# Nanobody side chains at the edge of a nuclease β-sheet

An exposed β-strand poses a double chemical problem: its backbone needs well-aligned hydrogen-bond partners, while its nonpolar side chains need cover from water. This site, on a PD-(D/E)XK nuclease family protein from Liberibacter, offers strands rich in isoleucine and phenylalanine, bordered by loops bearing glutamate and proline. The binder is a 124-residue nanobody. All structures and outcomes here are model predictions, and experiments might show something different.

Target sequence: MFYKKHILVSGRIDQISISQKNIFIFEYKTHHHVPEEIECIPSSHIAQLSIYEKILKDSYPDKSLTCLLIYVSQPKIFIIPQDKLNKAFAEIETTIS

Starting nanobody: QVQLVESGGSLVQPGGSLRLSCAASGRTDSLLATGWFRQAPGKEREFVAAIILKVGLKNYADSAKGRFTLSRDNTKNTVYLQMNSLKPDDTAVYYCAAIAPGGYVGNKNFYDYWGQGTQVTVSS

Here is the predicted structure of the unmutated complex.
């Protein structure tokens, strides 16, 4: 059973899907310049997702999180690996400190 | 520790239809997406279609849009590719593949598990 829930309002229709065991974070980008590969994704897009994931992990520690980055113009669907989310969040923490 | 087995490849006339199956077994809970790729003789393996497991989001290559449809049997860990309006250019070995850690669903290099392939031949 899936639940859809809006957490962020600006610029998005669906940002999250919550079920009994899973959370899916959907980030839609309308940029005309679509990355060819996951390594080409702008760091700011990964950083944005890493923040959302951290907040949701704190609120739902027993659910599995999957982050999808979708560039709508082609479209391209990227499943962002956990190590990239972790690295991006650690870099944010380093910059703030 | 994941096995993928394709079935359903056959000889079919132009304009015909065919349904391929990809059955997954083993530790399938970690799989994030299932995709179909194909390889014609003398060509590189190319993306056909992928489905994000659990949410059902689908992505199709341009060559497949409007003619091919993905579906999933929630009870059997099986993904289907319904191929309609088949053309001679669709002749290839079709491979099922799956992603565990993530990546771009259209790039074969991010797929961790692969089936053995099933031959589809479209000829009059």
């Amino acid at each position: 059973m899936f639940y859809k829930k809006h957490i962020l309002v600006s610029g998005r229709i669906d940002q999250i899907s919550i079920s009994q065991k899973n959370i899916f974070i959907f980030e839609y980008k309308t940029h005309h310049h679509v990355p060819e590969e996951i390594e080409c994704i702008p760091s700011s897009h990964i950083a944005q997702l890493s923040i959302y994931e951290k907040i949701l992990k704190d609120s739902y520690p027993d659910k599995s999180l999957t982050c999808l980055l979708i560039y709508v113009s082609q479209p391209k669907i990227f499943i962002i690996p956990q190590d990239k989310l972790n690295k991006a969040f650690a870099e944010i923490e380093t910059t703030i400190s | 520790q994941v096995q993928l087995v394709e079935s359903g490849g056959s000889l079919v006339q132009p304009g015909g239809s065919l349904r391929l199956s990809c059955a997954a077994s083993g530790r399938t809970d970690s799989l994030l997406a299932t995709g179909w790729f194909r390889q014609a003789p003398g060509k590189e393996r190319e993306f056909v279609a992928a489905i994000i497991l659990k949410v059902g989001l689908k992505n199709y290559a341009d060559s497949a849009k409007g003619r091919f449809t993905l579906s999933r049997d929630n009870t059997k860990n099986t993904v289907y590719l319904q191929m309609n309006s088949l053309k001679p250019d669709d002749t290839a070995v079709y491979y099922c593949a799956a992603i565990a850690p993530g990546g771009y669903v259209g790039n074969k290099n991010f797929y961790d598990y692969w089936g053995q392939g099933t031959q589809v031949t479209v000829s009059s």

Numbering is sequential along each chain and follows no antibody scheme. Every swap is made in the nanobody and compared with the parent sequence, the best design at that point.

## Round 1

It would seem that valine 105 to alanine, in CDR3, leaves predicted affinity much lower. Val105 forms a backbone hydrogen bond with target Ile77 and rests against Ile77 and Ile79. With alanine, no reliable bound arrangement emerges, suggesting that this nonpolar patch needs more than a methyl group.

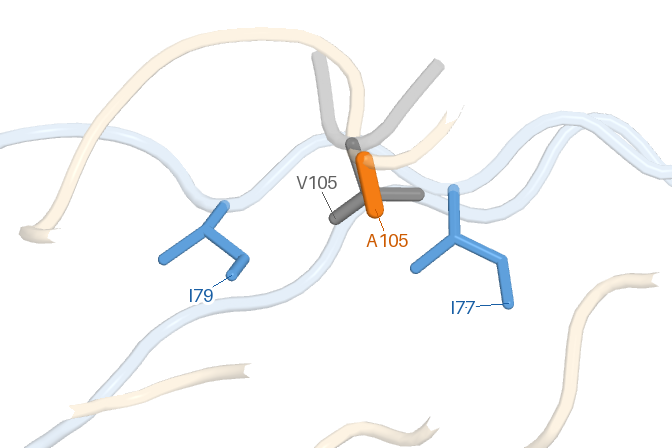
Valine 105 to alanine beside target Ile77 and Ile79, with the old side chain gray, the new one orange and target residues blue. Only one of the repeated predictions is pictured each time, with dashes for its possible hydrogen bonds; the text counts only contacts that most of the models share.

## Round 2

Next is alanine 33 to glycine, in CDR1. Predicted verdict: a gain. Ala33 only grazes target Ile79, and glycine makes no lasting contact. Elsewhere, binder Leu32 reaches target Thr66, binder Ile99 meets target Ile79, and binder Asn59 gains a hydrogen bond to the target Ile77 backbone. Removing the methyl may let the loops settle closer. Gly33 joins the parent sequence.

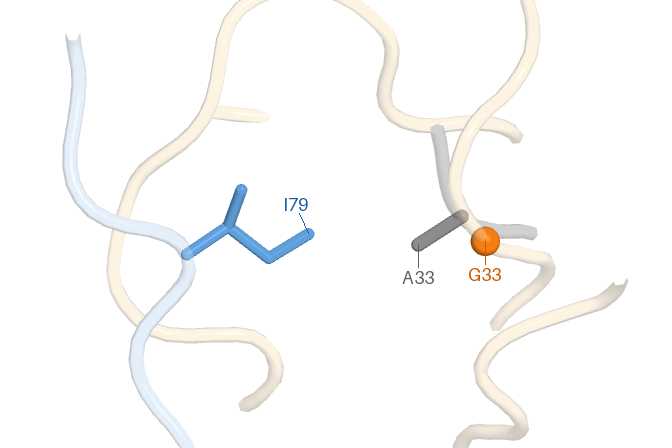
Alanine 33 to glycine near target Ile79.

## Round 3

Summary for tyrosine 104 to leucine with phenylalanine 110 to valine: a large predicted setback. In the parent sequence, these CDR3 rings cover target Lys76 and Phe78 (Tyr104) and target Ile38 (Phe110). The variant has no dependable docked structure. Lost aromatic surface is a plausible cause, but neither swap can be blamed alone.

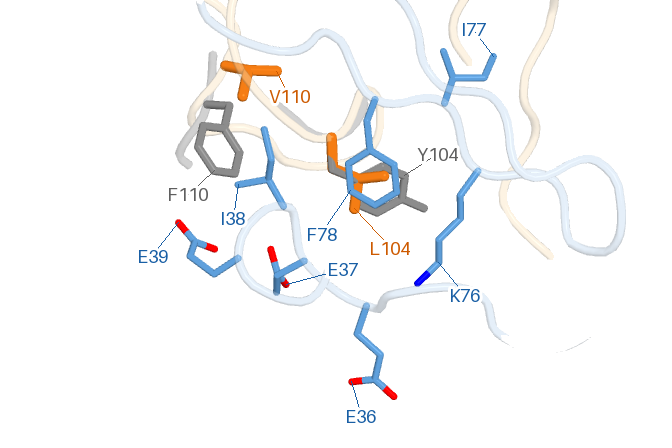
Tyrosine 104 to leucine and phenylalanine 110 to valine, with target Glu37, Ile38, Lys76 and Phe78 among the residues shown.

## Round 4

Where proline 101 to lysine is made in CDR3, modelled affinity climbs. Proline skims target Pro81, and lysine only brushes Pro81 and Gln82. Binder Lys54 gains contact with target Asn22, while the new Leu32 and Asn59 contacts from round 2 disappear. These changes explain little; release from proline's backbone constraint may be what helps. Lys101 is carried forward.

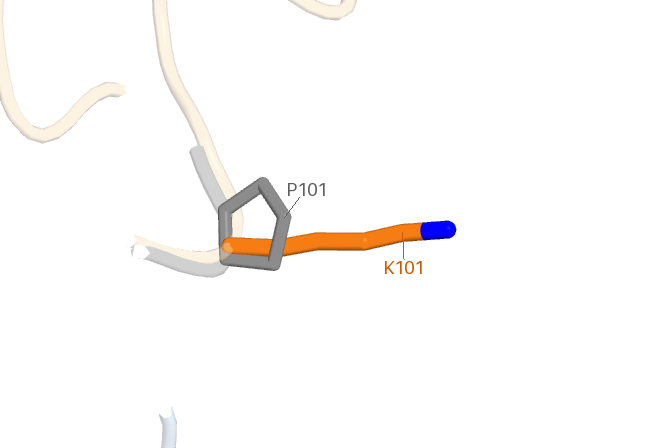
Proline 101 to lysine, with no target residue close enough to draw.

## Round 5

Isoleucine 52 to phenylalanine with lysine 58 to threonine, both in CDR2, appears to leave predicted affinity much lower. Phe52 keeps isoleucine's contacts with target Ile77 and Ile79 and adds Leu68, while position 58 remains marginal. However, binder Lys54, Leu57 and Val105 lose target Asn22, Ile70 and Ile77 side-chain contacts, respectively. The ring may crowd its neighbours, though the swaps are not separated here.

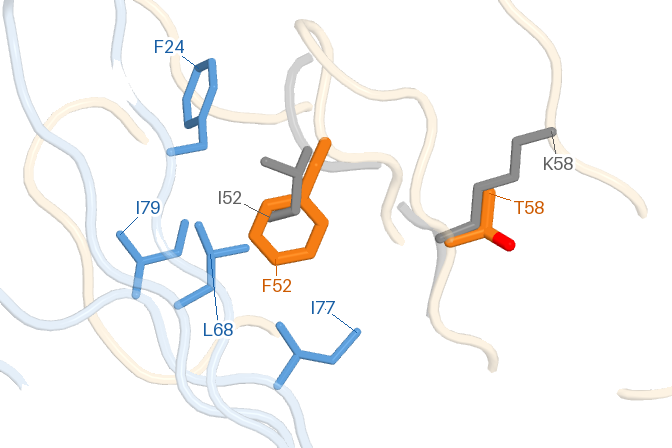
Isoleucine 52 to phenylalanine and lysine 58 to threonine, with target Phe24, Leu68, Ile77 and Ile79.

## Round 6

The swap is glycine 103 to threonine, in CDR3. Computed verdict: a large loss. The backbone hydrogen bond to target Ile79 survives, and threonine adds contact with target Ile38. Yet binder Phe110 leaves Ile38, and binder Leu57 leaves target Ile70. A side chain here may disturb a loop shape that glycine permits.

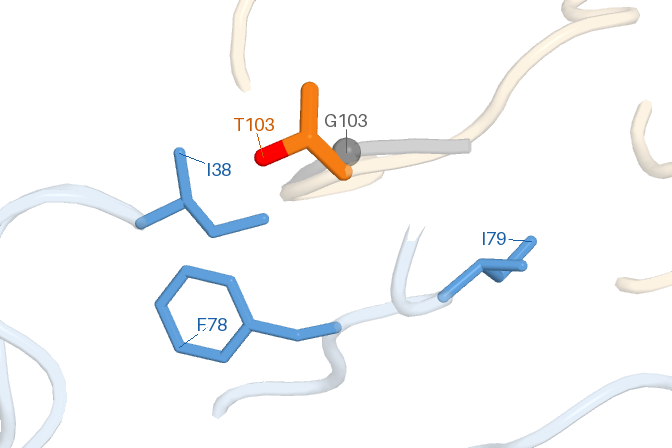
Glycine 103 to threonine beside target Ile38, Phe78 and Ile79.

## Round 7

Summary for lysine 58 to threonine with phenylalanine 110 to aspartate: a predicted improvement. Position 58 still just grazes target Ile77. Asp110 gives up the ring's contact with target Ile38, and binder Lys54 loses target Asn22. The contacts do not explain the gain, and neither swap can take sole credit. Both enter the parent sequence. In hindsight, Phe52 becomes the likelier problem in round 5, and Leu104 in round 3.

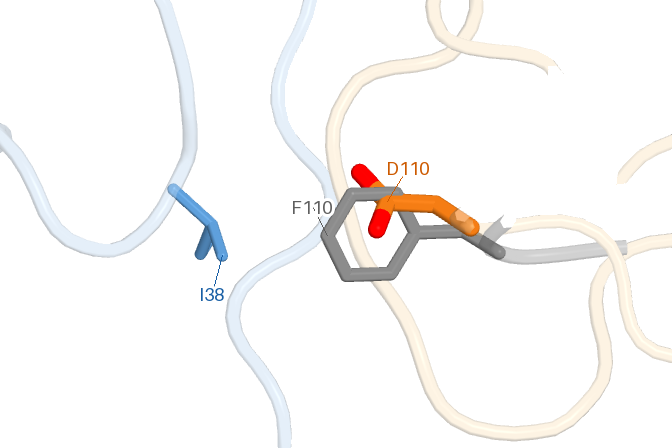
Phenylalanine 110 to aspartate near target Ile38.

## Round 8

With lysine 54 to arginine in CDR2 and glycine 103 to alanine in CDR3, predicted affinity falls sharply. Arginine lies against target Phe24 as lysine does, and alanine retains the backbone bond to target Ile79. Binder Leu57 loses target Ile70. Round 6 casts suspicion on Ala103, but arginine may contribute.

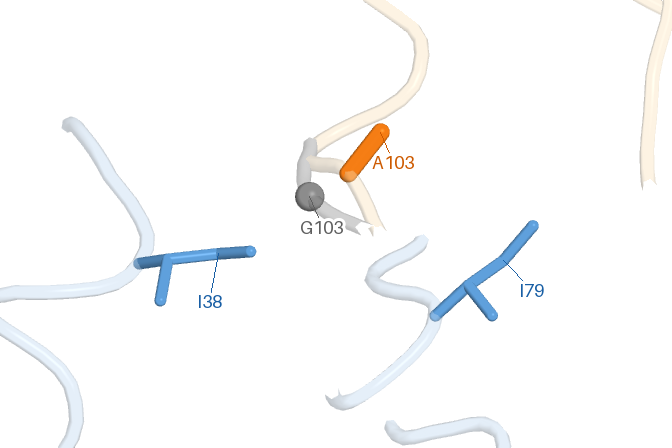
Glycine 103 to alanine beside target Ile38 and Ile79.

## Round 9

It would seem that glycine 103 to glutamate leaves computed affinity far lower. Glutamate keeps the backbone bond and reaches target Ile38 and Pro81, but brings its negative charge near target Glu39. Binder Ile99 also loses target Ile79. Repulsion may add to the cost, although uncharged threonine fares badly too.

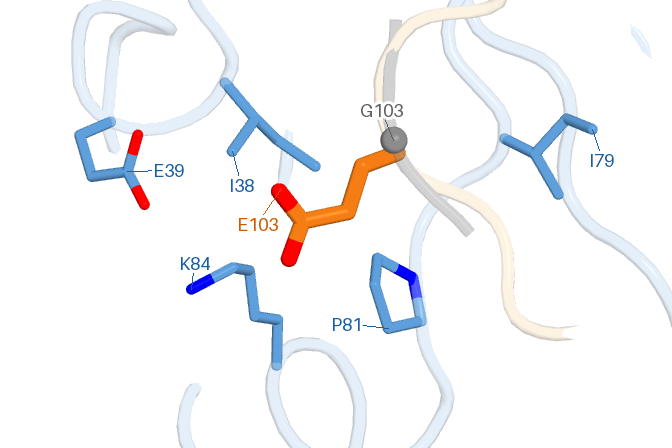
Glycine 103 to glutamate among target Ile38, Glu39, Ile79, Pro81 and Lys84.

## Round 10

Next comes glycine 103 to tyrosine. Predicted verdict: a large loss. The ring meets target Ile38 and Pro81 with the backbone bond intact, and binder Ile99 again parts from target Ile79. With no charge involved, bulk or backbone shape is the likelier difficulty.

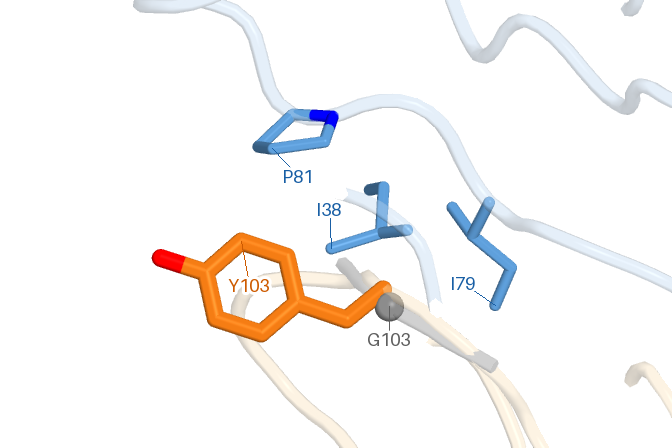
Glycine 103 to tyrosine beside target Ile38, Ile79 and Pro81.

## Round 11

Summary for serine 30 to isoleucine, in CDR1: a neutral change in predicted binding. Neither residue keeps steady contact with the target, so the added nonpolar surface presumably has nothing to cover. The parent sequence retains serine.

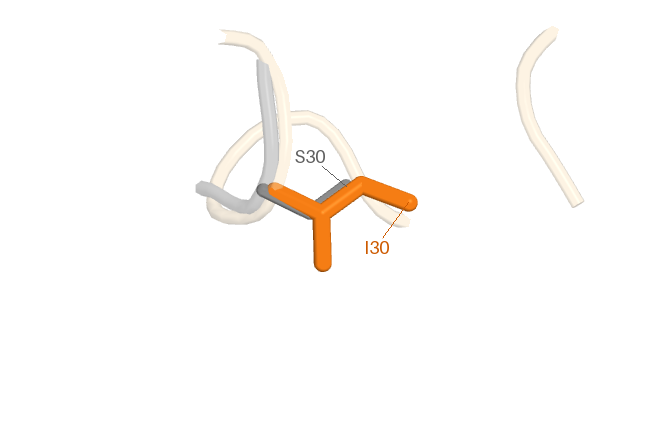
Serine 30 to isoleucine, with no target residue within drawing range.

## Round 12

Where asparagine 59 to isoleucine is made in CDR2, modelled affinity drops. Asn59 hydrogen-bonds to the target Pro75 backbone and leans on Ile77. Isoleucine trades that bond for nonpolar contact along Pro75, Lys76 and Ile77, while binder Leu57 and Ile99 lose target Ile70 and Ile79, respectively. Branching close to the backbone may fit poorly here.

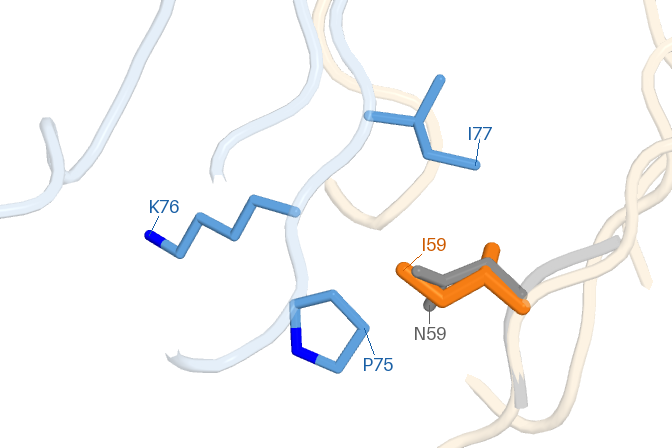
Asparagine 59 to isoleucine beside target Pro75, Lys76 and Ile77.

## Round 13

Lysine 54 to leucine with glycine 102 to leucine appears to leave predicted affinity far lower. In the parent sequence, Lys54 rests on target Phe24, and Gly102 in CDR3 skims target Ile79 and Pro81. The variant yields no trustworthy complex. Either the shorter, uncharged side chain at 54 or the added bulk at 102 could be responsible.

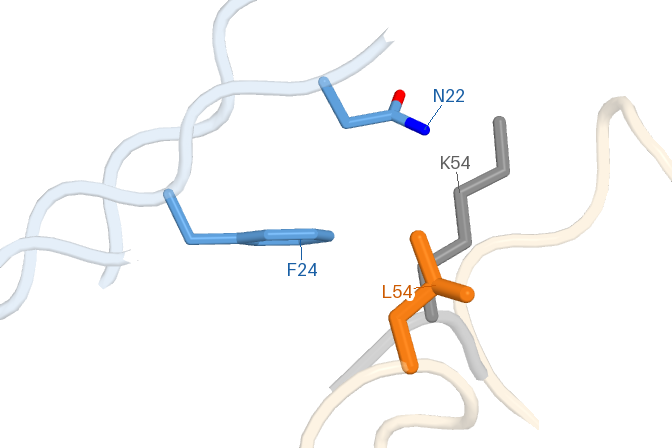
Lysine 54 to leucine near target Asn22 and Phe24.

## Round 14

The swap is valine 105 to isoleucine. Computed verdict: neutral. Isoleucine preserves the backbone bond to target Ile77 and the cover over Ile77 and Ile79, although binder Leu57 loses target Ile70. Taken with round 1, this suggests that a branched nonpolar side chain suits the position, with no benefit from the extra carbon. Valine stays.

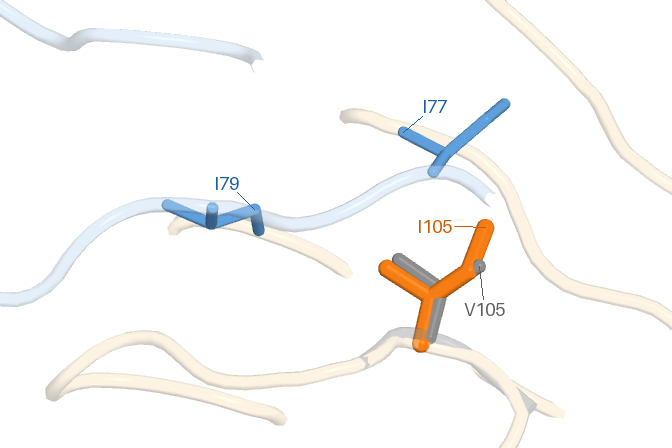
Valine 105 to isoleucine against target Ile77 and Ile79.

## Round 15

Summary for tyrosine 104 to arginine: a large predicted setback. Arginine still touches target Lys76 and Phe78, and adds a salt bridge to Glu37 and a hydrogen bond to the Glu36 backbone. However, its positive charge sits near Lys76, and binder Leu57 and Ile99 lose target Ile70 and Ile79, respectively. The new polar bonds apparently cannot replace the ring's fit.

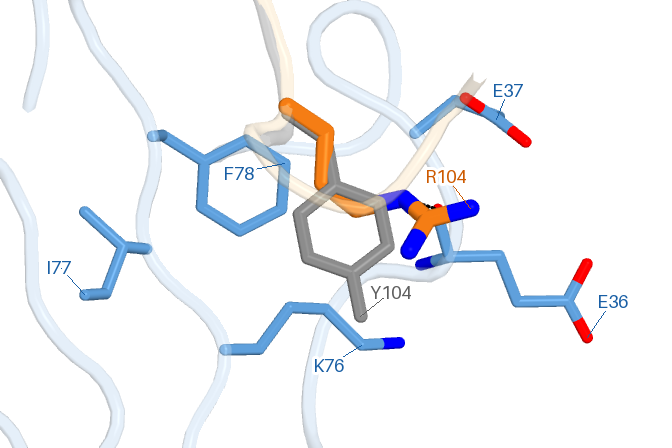
Tyrosine 104 to arginine among target Glu36, Glu37, Lys76, Ile77 and Phe78.

## Round 16

With asparagine 59 to methionine, predicted affinity is preserved. Methionine gives up the hydrogen bond to target Pro75 and lies along Lys76 and Ile77, with no losses elsewhere. That bond therefore seems replaceable, and a flexible chain may fit where isoleucine struggles. The parent sequence keeps asparagine.

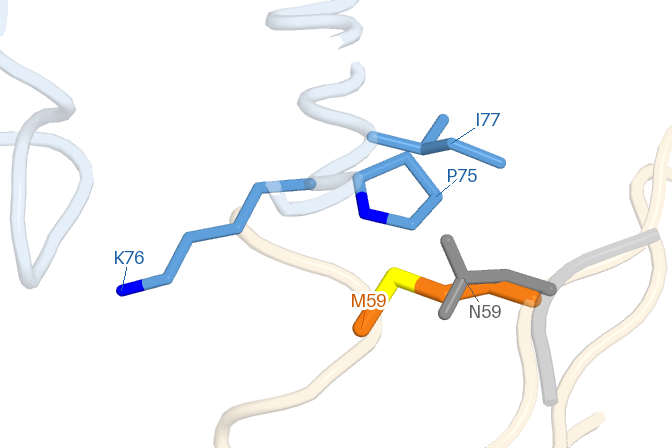
Asparagine 59 to methionine beside target Pro75, Lys76 and Ile77.

## Round 17

It would seem that lysine 101 to tyrosine leaves computed affinity about where it was. Lysine brushes target Pro81, and tyrosine only grazes Pro81 and Gln82. Their similar showing supports the idea that round 4 benefits from removing proline. Lysine stays.

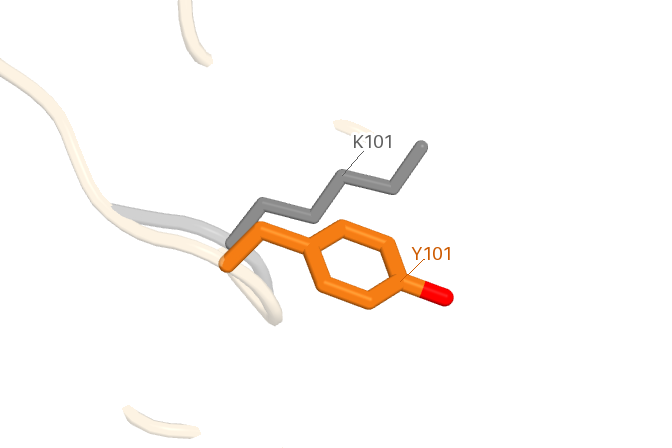
Lysine 101 to tyrosine, with no target residue near enough to show.

## Round 18

Asparagine 59 to tryptophan is paired with tyrosine 104 to isoleucine. Predicted verdict: a large loss. Trp59 touches target Pro75 and Ile77 without the hydrogen bond, and Ile104 touches target Glu37, Lys76 and Phe78. Binder Lys54 regains target Asn22, but binder Ile52 loses target Ile79, and binder Leu57 loses target Ile70 and Ile77. Either swap could be unseating CDR2.

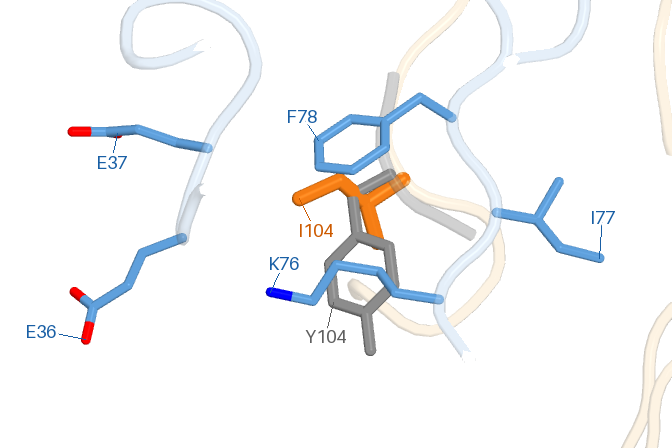
Tyrosine 104 to isoleucine among target Glu36, Glu37, Lys76, Ile77 and Phe78.

## Round 19

Summary for glycine 103 to leucine: a large predicted setback. Leucine keeps the backbone bond to target Ile79 and reaches Ile38 and Pro81, while binder Ile99 loses Ile79. Polar, charged, aromatic and aliphatic replacements all fare badly, which points to a need for glycine's small size or backbone freedom.

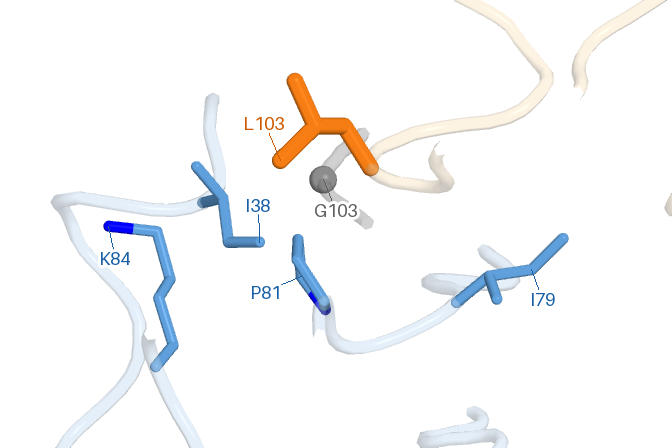
Glycine 103 to leucine among target Ile38, Ile79, Pro81 and Lys84.

## What this target wants

The best design comes from round 7 and carries Gly33, Thr58, Lys101 and Asp110. It is predicted to bind far better than the starting nanobody, with a confidently modelled interface.

Final nanobody: QVQLVESGGSLVQPGGSLRLSCAASGRTDSLLGTGWFRQAPGKEREFVAAIILKVGLTNYADSAKGRFTLSRDNTKNTVYLQMNSLKPDDTAVYYCAAIAKGGYVGNKNDYDYWGQGTQVTVSS

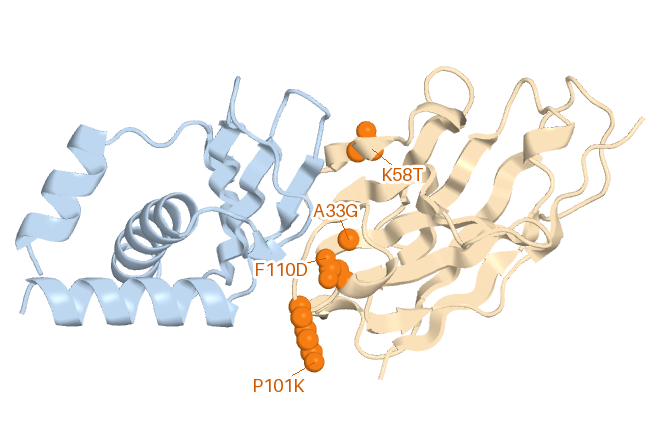
The final complex, with the target pale blue, the binder pale orange and side chains that differ from the start as orange spheres.

The predictions favor a CDR3 that pairs with the target strand, through backbone bonds from Gly103 to target Ile79 and from Val105 to target Ile77. They favor glycine at 103, tyrosine at 104 over target Lys76 and Phe78, and valine or isoleucine at 105.

Nonpolar cover surrounds this pairing. Binder Leu32, Ile52 and Ile99 meet target Ile79, while binder Ile52 and Leu57 share target Ile77 and reach Leu68 and Ile70, respectively. Binder Lys54 and Val55 cover target Phe24, with Val55 also on Phe26. Position 59 accepts asparagine or methionine. At the margins, the predictions favor glycine at 33, lysine or tyrosine over proline at 101, and Thr58 with Asp110 as a pair.

They argue against any tested side chain at 103, alanine at 105, isoleucine at 59 and losing the ring at 104, and more tentatively against extra bulk at 52. Here, a swap that adds contacts of its own often costs others nearby and lowers predicted affinity.